# A nanobody against the polyketide cyclase of Simkania

The surface in question belongs to a polyketide cyclase from Simkania and is assembled from a short stretch of helix, parts of β-strands and neighbouring loops. It is rich in glutamate, with leucine, tyrosine and methionine providing nonpolar surface among the charges. The binder is a nanobody of 117 residues, with three recognition loops, CDR1 to CDR3.

The target, possibly one domain of the full protein: MSIFKWNSEFVVEVEMPLQRVWEYCLDFNNWAKGDKRIEYFSCDTKLDLGAQVKGKIKGRPTFVTILVTNFREYERLDTLTKAPFFKQETTFIIEEMSSEKTKLKQKVHVSSPFTLFMKGFYEKHVTTHKDLFLKGLNS

The starting nanobody: QVQLVESGGGLVQAGGSLRLSCAASGITFSRYGVAWYRQDPGKQRALVARIYISGATNYDDSVKGRFTISRDNAKNTVHLQMNSLKPEDTAVYYCNAGRPGSDEDYWGQGTQVTVSS

This is the structural model for those sequences.
């Protein structure tokens, strides 16, 4: 049957060295700023290809798991989040512009067997997370 | 006219060391990301080491702890110090200057490194 699919992308240039921007993206708690459903993210291993990042869900004994599916230090981080009836792929691409300026691109792809009535929910959710993520990066 | 010239290759016994150098003319290396690639016969070039404009470095797993990339802005050169060489390190090594997503993509002619048992 029909599959809901949604994509978003942003590109920003920040006045920060490559290393600072990279470290900010690797801290998954920065991704969850403003998401009241998640208490914290943690990872038992060093963050690298195949790492599993666990997000503690508020009020439940369960975790969401984010799998690192591509990892190229200082350049690219791809992740996959699977949940019942929900799949999200996130890509961060980082490009050095100068010693003090970095270009950051984020792509998000969401798929679900649910139909169009979920579209507005995801658009609001992703926009809110993007705004808070960028605000924290610039602080 | 942009030109990258590699030097320092040669024949060395296993366990030995070599220092590769890449000298640039026509560009200022301090404004570029610079990398060393290797090419095995019949294969595509593979990244060995990269030094970013900011000074961060990145290495292929097979060379971590043995190879060190460095930059000398005063001489407009980049170096690859190759220690504890193994026969598997035998390849043609190329210097590359550019940036991710940039149209600028400069390559040297390559220098042969041969490691004997």
């Amino acid at each position: 049957m029909s599959i809901f699919k949604w994509n978003s992308e942003f590109v920003v240039e920040v006045e920060m060295p490559l290393q600072r921007v990279w470290e900010y993206c690797l801290d998954f708690n920065n991704w969850a700023k403003g998401d009241k459903r998640i208490e914290y993210f943690s990872c038992d291993t060093k963050l690298d290809l195949g790492a599993q990042v666990k997000g503690k869900i508020k009020g439940r004994p369960t975790f969401v798991t984010i799998l690192v599916t591509n990892f190229r230090e200082y350049e690219r981080l791809d992740t996959l989040t699977k949940a019942p009836f929900f799949k999200q792929e996130t890509t961060f691409i980082i490009e050095e512009m100068s010693s003090e300026k970095t270009k950051l691109k984020q792509k998000v792809h969401v798929s679900s067997p649910f139909t169009l009535f979920m579209k507005g929910f995801y658009e609001k959710h992703v926009t809110t997370h993007k705004d808070l993520f960028l605000k924290g990066l610039n602080s | 006219q942009v030109q990258l010239v590699e030097s320092g290759g040669g024949l060395v016994q296993a366990g030995g060391s070599l220092r590769l150098s890449c000298a640039a003319s026509g560009i200022t290396f301090s404004r570029y990301g610079v990398a060393w690639y290797r090419q095995d016969p019949g294969k595509q070039r593979a990244l060995v080491a990269r030094i970013y404009i900011s000074g961060a470095t990145n290495y292929d797993d097979s060379v971590k702890g043995r190879f060190t990339i460095s930059r000398d802005n005063a001489k407009n050169t980049v170096h690859l110090q190759m220690n504890s060489l193994k026969p598997e390190d035998t390849a043609v090594y190329y210097c590359n200057a550019g940036r991710p997503g940039s149209d600028e993509d400069y390559w040297g002619q390559g220098t042969q490194v041969t490691v004997s048992s």

Residues are numbered sequentially along each chain, without an antibody numbering scheme. Each round mutates the working design, the best so far, and is judged against it. All structures and binding effects here are computed predictions and should not be taken as experimental results.

## CDR1 and the approach to the target's strand

If we introduce G to I at position 33 in the first round, what we see is tighter predicted binding. The starting nanobody has no reliable placement on the target, whereas the variant settles with its I33 just grazing target E96. So light a contact hardly explains the gain. A β-branched residue in place of glycine may instead help by restricting the shape of CDR1. I33 enters the working design.

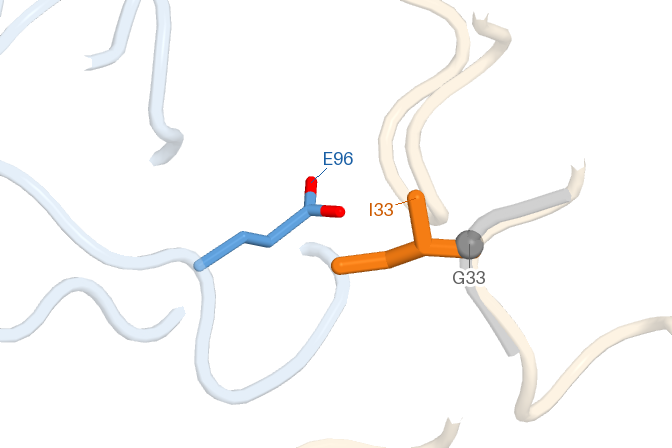
G to I at position 33 beside target E96, with the old residue in gray, the new side chain in orange and the target in blue. The close-ups each come from a single predicted structure, whose polar contacts are dashed; only those that persist from model to model count as bonds in the text.

## Nonpolar surfaces facing CDR2 and CDR3

Introducing A to P at position 56 and P to Y at position 100 in round two greatly increases the binder's predicted affinity. In CDR2, A56 rests against target Y74 alone, while P56 also reaches target L18. In CDR3, P100 lies against target E96 and M97, and Y100 shifts to E95 and M97. The binder's unchanged Y52 also gains packing against target E75.

Proline plausibly stiffens CDR2 over a nonpolar patch, and an aromatic ring is a good partner for methionine, but this round cannot divide the credit. Both mutations are carried forward.

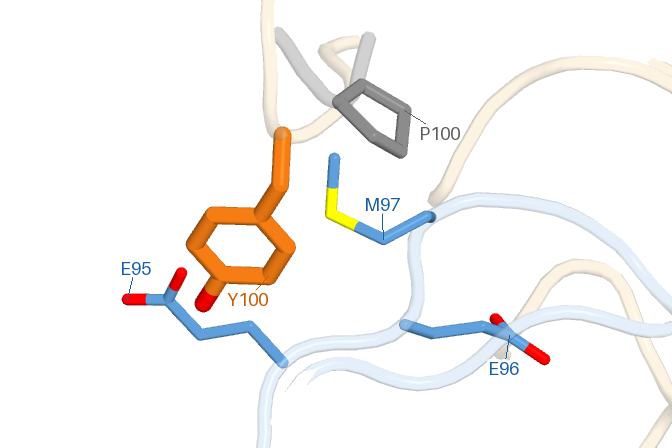
P to Y at position 100, with target E95, E96 and M97.

## CDR2 between target E75 and E96

In round three, the variant with S to G at position 54 is predicted to bind far less avidly than the working design. The binder's S54 hydrogen-bonds to target E96 through both backbone and side chain, and sits against target S99. With glycine, the nanobody has no well-defined position. Loss of the hydroxyl, a natural donor to glutamate, is a likely cause, perhaps compounded by a looser backbone. S54 stays.

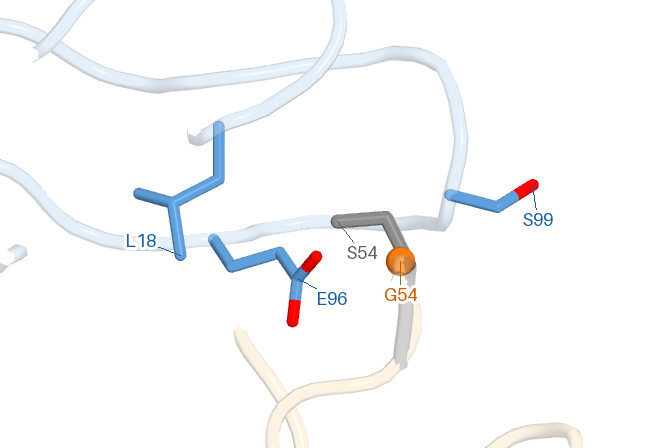
S to G at position 54, laid onto the working design's pose near target L18, E96 and S99.

If we introduce Y to L at position 52 and G to D at position 101 in round four, the modelled result is much looser binding. The binder's Y52 lies against target L18, Y74, E75 and E96 and hydrogen-bonds to E75, whereas leucine keeps only L18 and E96. In CDR3, G101 brushes target M97, and aspartate finds no lasting partner. The lost tyrosine contacts and the added negative charge near an acidic surface could both contribute. Neither mutation is kept.

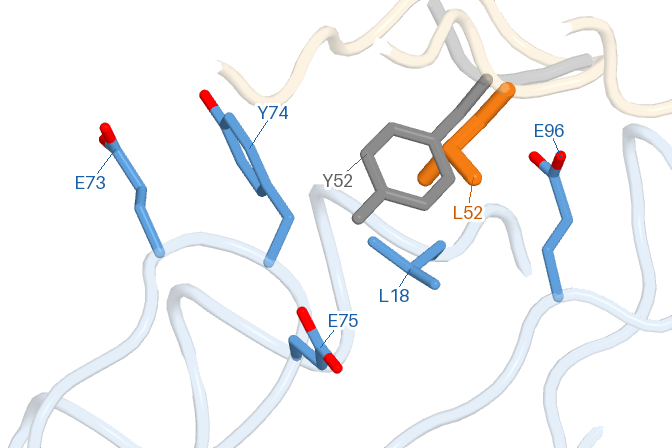
Y to L at position 52, with target L18, E73, Y74, E75 and E96.

Introducing T to N at position 57 in round five sharply decreases computed affinity. The binder's T57 only skims target E73 and Y74, yet the asparagine variant cannot be placed with confidence. The contacts do not explain this, although threonine's branched side chain may support the shape of the loop. T57 is retained.

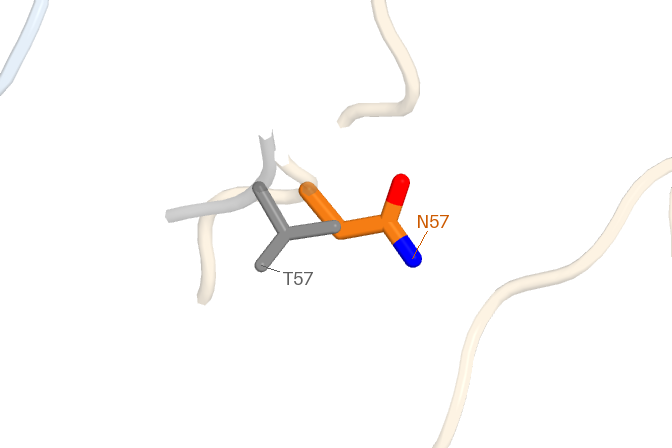
T to N at position 57, with no target residue near enough to be drawn.

Round six's variant, carrying Y to L at position 52 alone, is expected to bind far less avidly than the working design. Leucine now meets only target L18, giving up the packing on Y74, E75 and E96 and the hydrogen bond to E75. This mutation is therefore damaging without any change at position 101. The site appears to need both the breadth of the ring and a donor for the glutamate, and leucine has neither. Y52 remains.

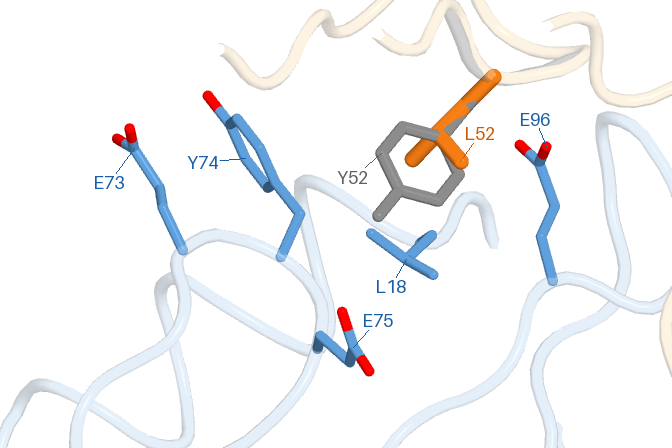
Y to L at position 52 as a single mutation, among target L18, E73, Y74, E75 and E96.

If round seven introduces I to Y at position 33, T to H at position 57 and N to D at position 58, what we see is much looser predicted binding. The binder's I33 and T57 touch the target only lightly, while N58 hydrogen-bonds to the backbone of target E73. The variant has no dependable binding geometry. Aspartate lacks asparagine's donor group and brings negative charge toward glutamates, and the two new rings may crowd their surroundings, but these effects cannot be separated. All three mutations are dropped.

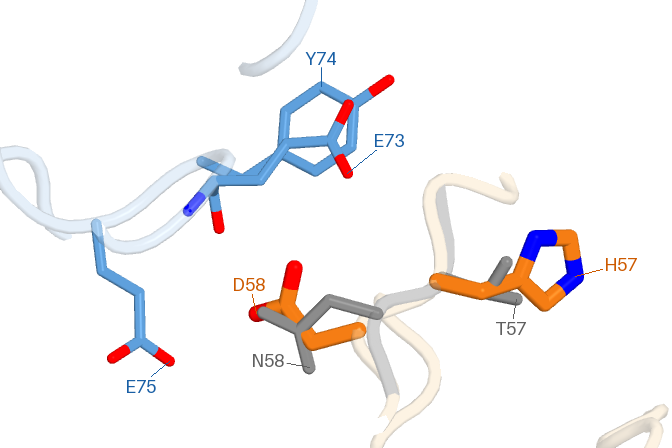
N to D at position 58 and T to H at position 57, laid onto the working design's pose beside target E73, Y74 and E75.

Introducing Y to H at position 52, S to R at position 54 and T to S at position 57 in round eight greatly lowers predicted affinity. The mutations replace the binder side chains that hydrogen-bond to target E75 and E96, along with the lightly engaged threonine, and no convincing complex emerges. Histidine may be too short for tyrosine's role and arginine too large for serine's place, though no single cause is isolated. The working design stands.

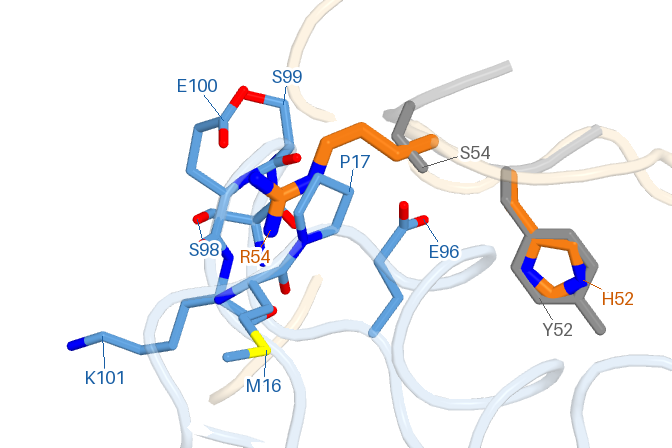
Y to H at position 52 and S to R at position 54, superposed on the working design's pose, with target residues including E96, S99 and K101.

In round nine, the variant with I to G at position 53 is predicted to bind much less avidly. The binder's I53 makes a backbone hydrogen bond to target E96 and nestles against E96, S98 and S99. With glycine, the nanobody loses its defined placement. Since glycine can in principle make the same backbone bond, the side chain probably matters, both as packing surface and as a restraint that keeps the bond aligned. I53 is kept.

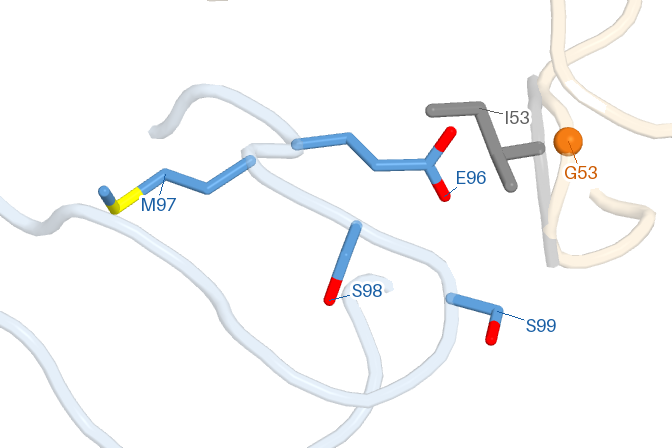
I to G at position 53, with target E96, M97, S98 and S99.

## CDR2 beside the target's helix

If we introduce P to I at position 56 in round ten, computed binding becomes far looser. Isoleucine keeps the contact with target Y74 but trades L18 for the more polar Q19, and the binder's Y52 loses its packing against target E75. Nonpolar character alone thus seems insufficient. The Y52 packing first appears in the round that brings in P56, which suggests that the proline helps to position other parts of the loop. Isoleucine is not adopted.

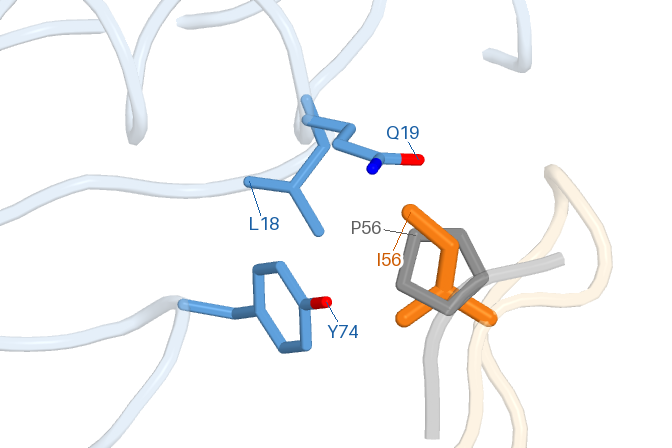
P to I at position 56, with target L18, Q19 and Y74.

Introducing P to E at position 56 in round eleven steeply reduces expected affinity. Where proline fits against target L18 and Y74, glutamate leaves the nanobody without a settled orientation. It probably suffers from the same loss of backbone restraint as isoleucine, and it also puts a negative charge on a nonpolar spot within an acidic surface. P56 stays.

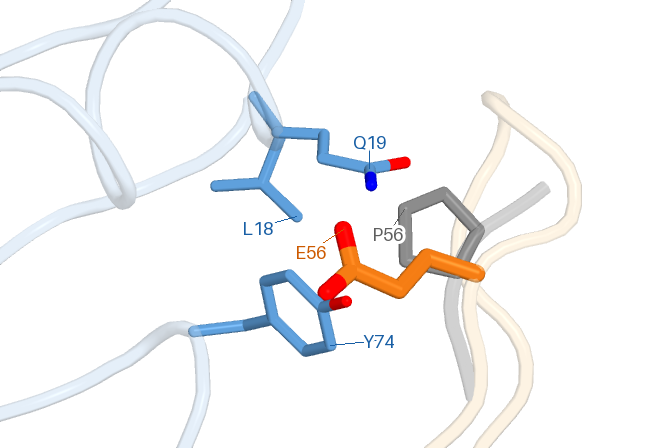
P to E at position 56, laid onto the working design's pose near target L18, Q19 and Y74.

## The tip of CDR2 at target E96 and S99

The variant of round twelve, with I to N at position 53 and S to G at position 54, is predicted to bind far less avidly than the working design. The original pair hydrogen-bonds to target E96 and covers S98 and S99, while the new pair yields no reliable complex. Glycine at position 54 is already very costly alone, so the result says little about asparagine at position 53. Both are discarded.

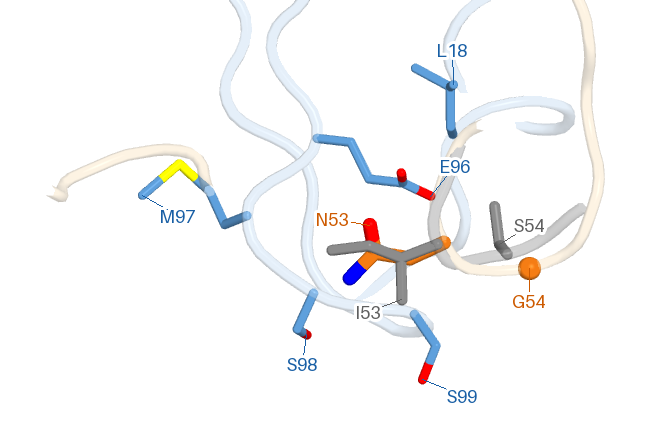
I to N at position 53 and S to G at position 54, superposed on the working design's pose, with target L18 and E96 through S99.

If we introduce S to K at position 54 in round thirteen, what we see is much looser modelled binding. Lysine might seem a good partner for target E96, but serine's hydrogen bonds give way to a complex with no clear arrangement. Together with the glycine result, this suggests a need for a short donor at the proper distance, which opposite charge cannot replace. Serine is retained.

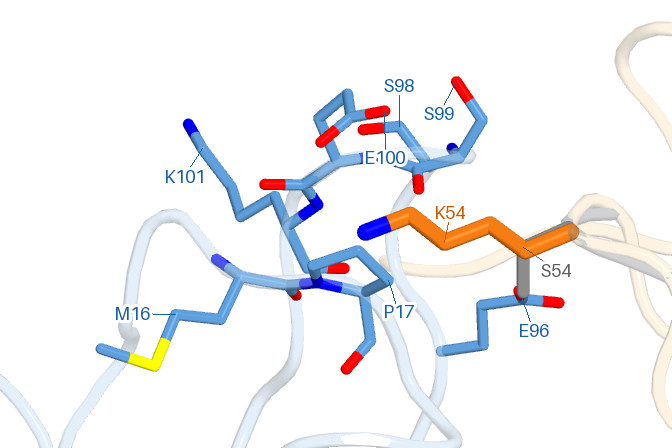
S to K at position 54, laid onto the working design's pose, with target residues including E96, S99, E100 and K101.

Introducing S to N at position 54, P to S at position 56 and N to L at position 58 in round fourteen greatly decreases predicted affinity. The mutations remove the hydroxyl that bonds to target E96, the ring against L18 and Y74, and the amide that reaches the backbone of E73. The variant's position on the target is uncertain, and the loss cannot be assigned to any one change. None is carried forward.

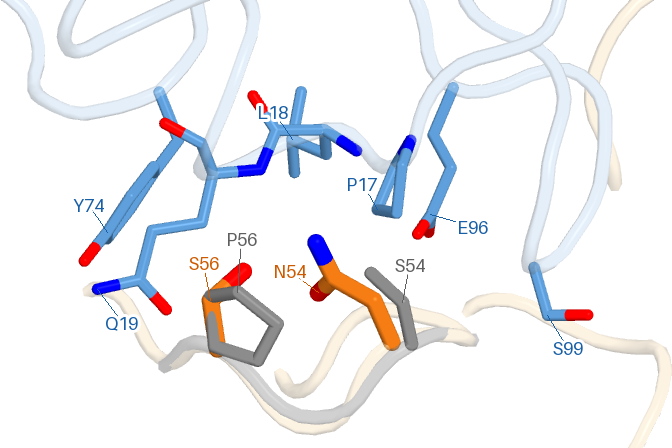
S to N at position 54 and P to S at position 56, superposed on the working design's pose, with target residues including L18, Y74, E96 and S99.

## CDR3 and the rim of the interface

In round fifteen, the variant with Y to L at position 100 is expected to bind less avidly than the working design. Leucine preserves tyrosine's contacts with target E95 and M97 and adds one with target K103. Touching more residues need not mean fitting them better, and a flat aromatic ring may simply suit the methionine more closely. The penalty is milder than those in CDR2, but Y100 stays.

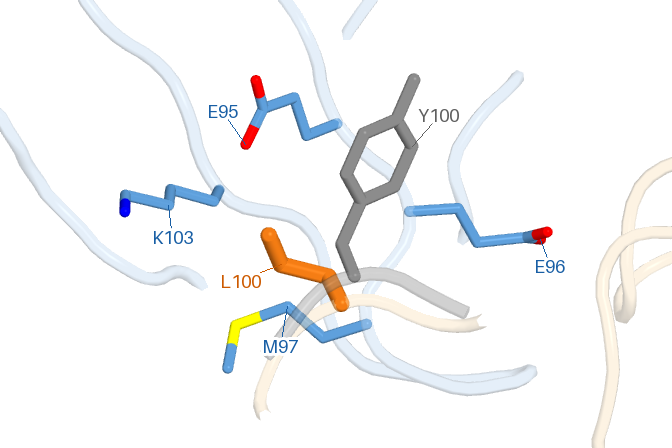
Y to L at position 100, with target E95, E96, M97 and K103.

If round sixteen introduces N to S at position 58, R to N at position 99 and G to R at position 101, what we see is tighter predicted binding. The binder's S58 merely grazes target E73, where asparagine makes a hydrogen bond to the backbone. N99 brushes target M97, whereas R99 has no persistent contact. R101 exchanges glycine's light touch on M97 for a place near target K101, a like charge.

These contacts do not account for the gain, and no one mutation can claim it. They do indicate that the bond to E73 is dispensable in this combination. All three mutations join the working design.

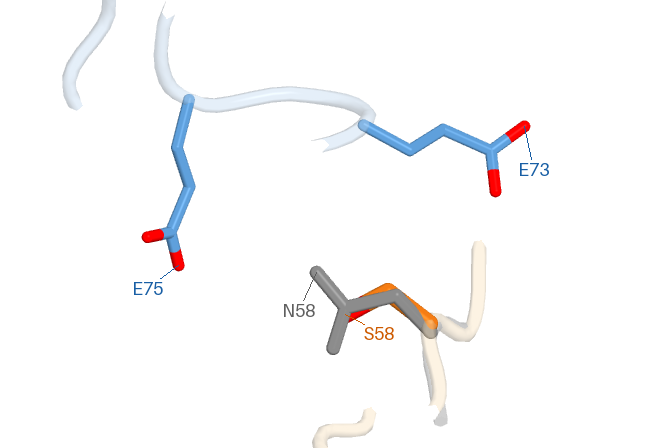
N to S at position 58, with target E73 and E75.

## The interface as a whole

The design from round sixteen is the best overall, differing from the start by I33, P56, S58, N99, Y100 and R101. It is predicted to bind far better than the starting nanobody, although confidence in its modelled interface is only moderate.

Its sequence: QVQLVESGGGLVQAGGSLRLSCAASGITFSRYIVAWYRQDPGKQRALVARIYISGPTSYDDSVKGRFTISRDNAKNTVHLQMNSLKPEDTAVYYCNAGNYRSDEDYWGQGTQVTVSS

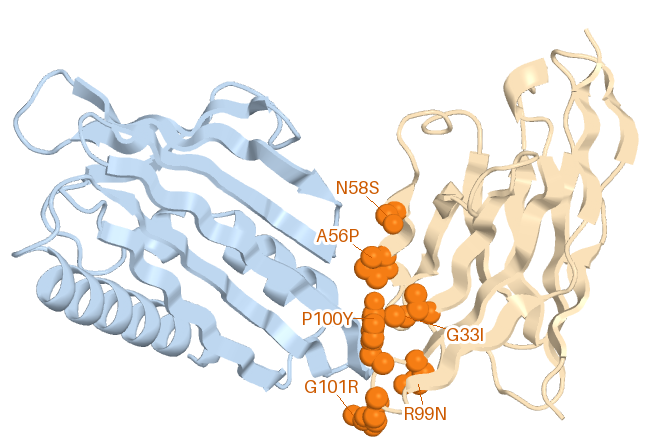
The whole final complex, with the target in pale blue, the binder in pale orange and the side chains that differ from the start as orange spheres.

The predictions favor a binder that grips this surface mainly through CDR2, pairing the target's glutamates with well-placed hydrogen bonds. Position 52 calls for tyrosine, which spans target L18, Y74, E75 and E96 and bonds to E75. The binder's R50, never mutated, adds a salt bridge to the same glutamate. Isoleucine at position 53 and a small hydroxyl side chain at position 54 hold target E96 and lie against S99, while a compact, rigid proline at position 56 rests on target Y74. In CDR3, tyrosine is preferred to leucine at position 100, over target E95 and M97. Isoleucine at position 33 and threonine at position 57 are also favored despite little direct contact, and S58, N99 and R101 are supported only as a set.

The predictions argue against glycine at position 53 or 54, leucine at position 52, a long basic side chain at position 54, a bulkier or acidic residue at position 56, and asparagine at position 57. Acidic as this surface is, the fit and backbone shape of CDR2 appear to count for more than added positive charge.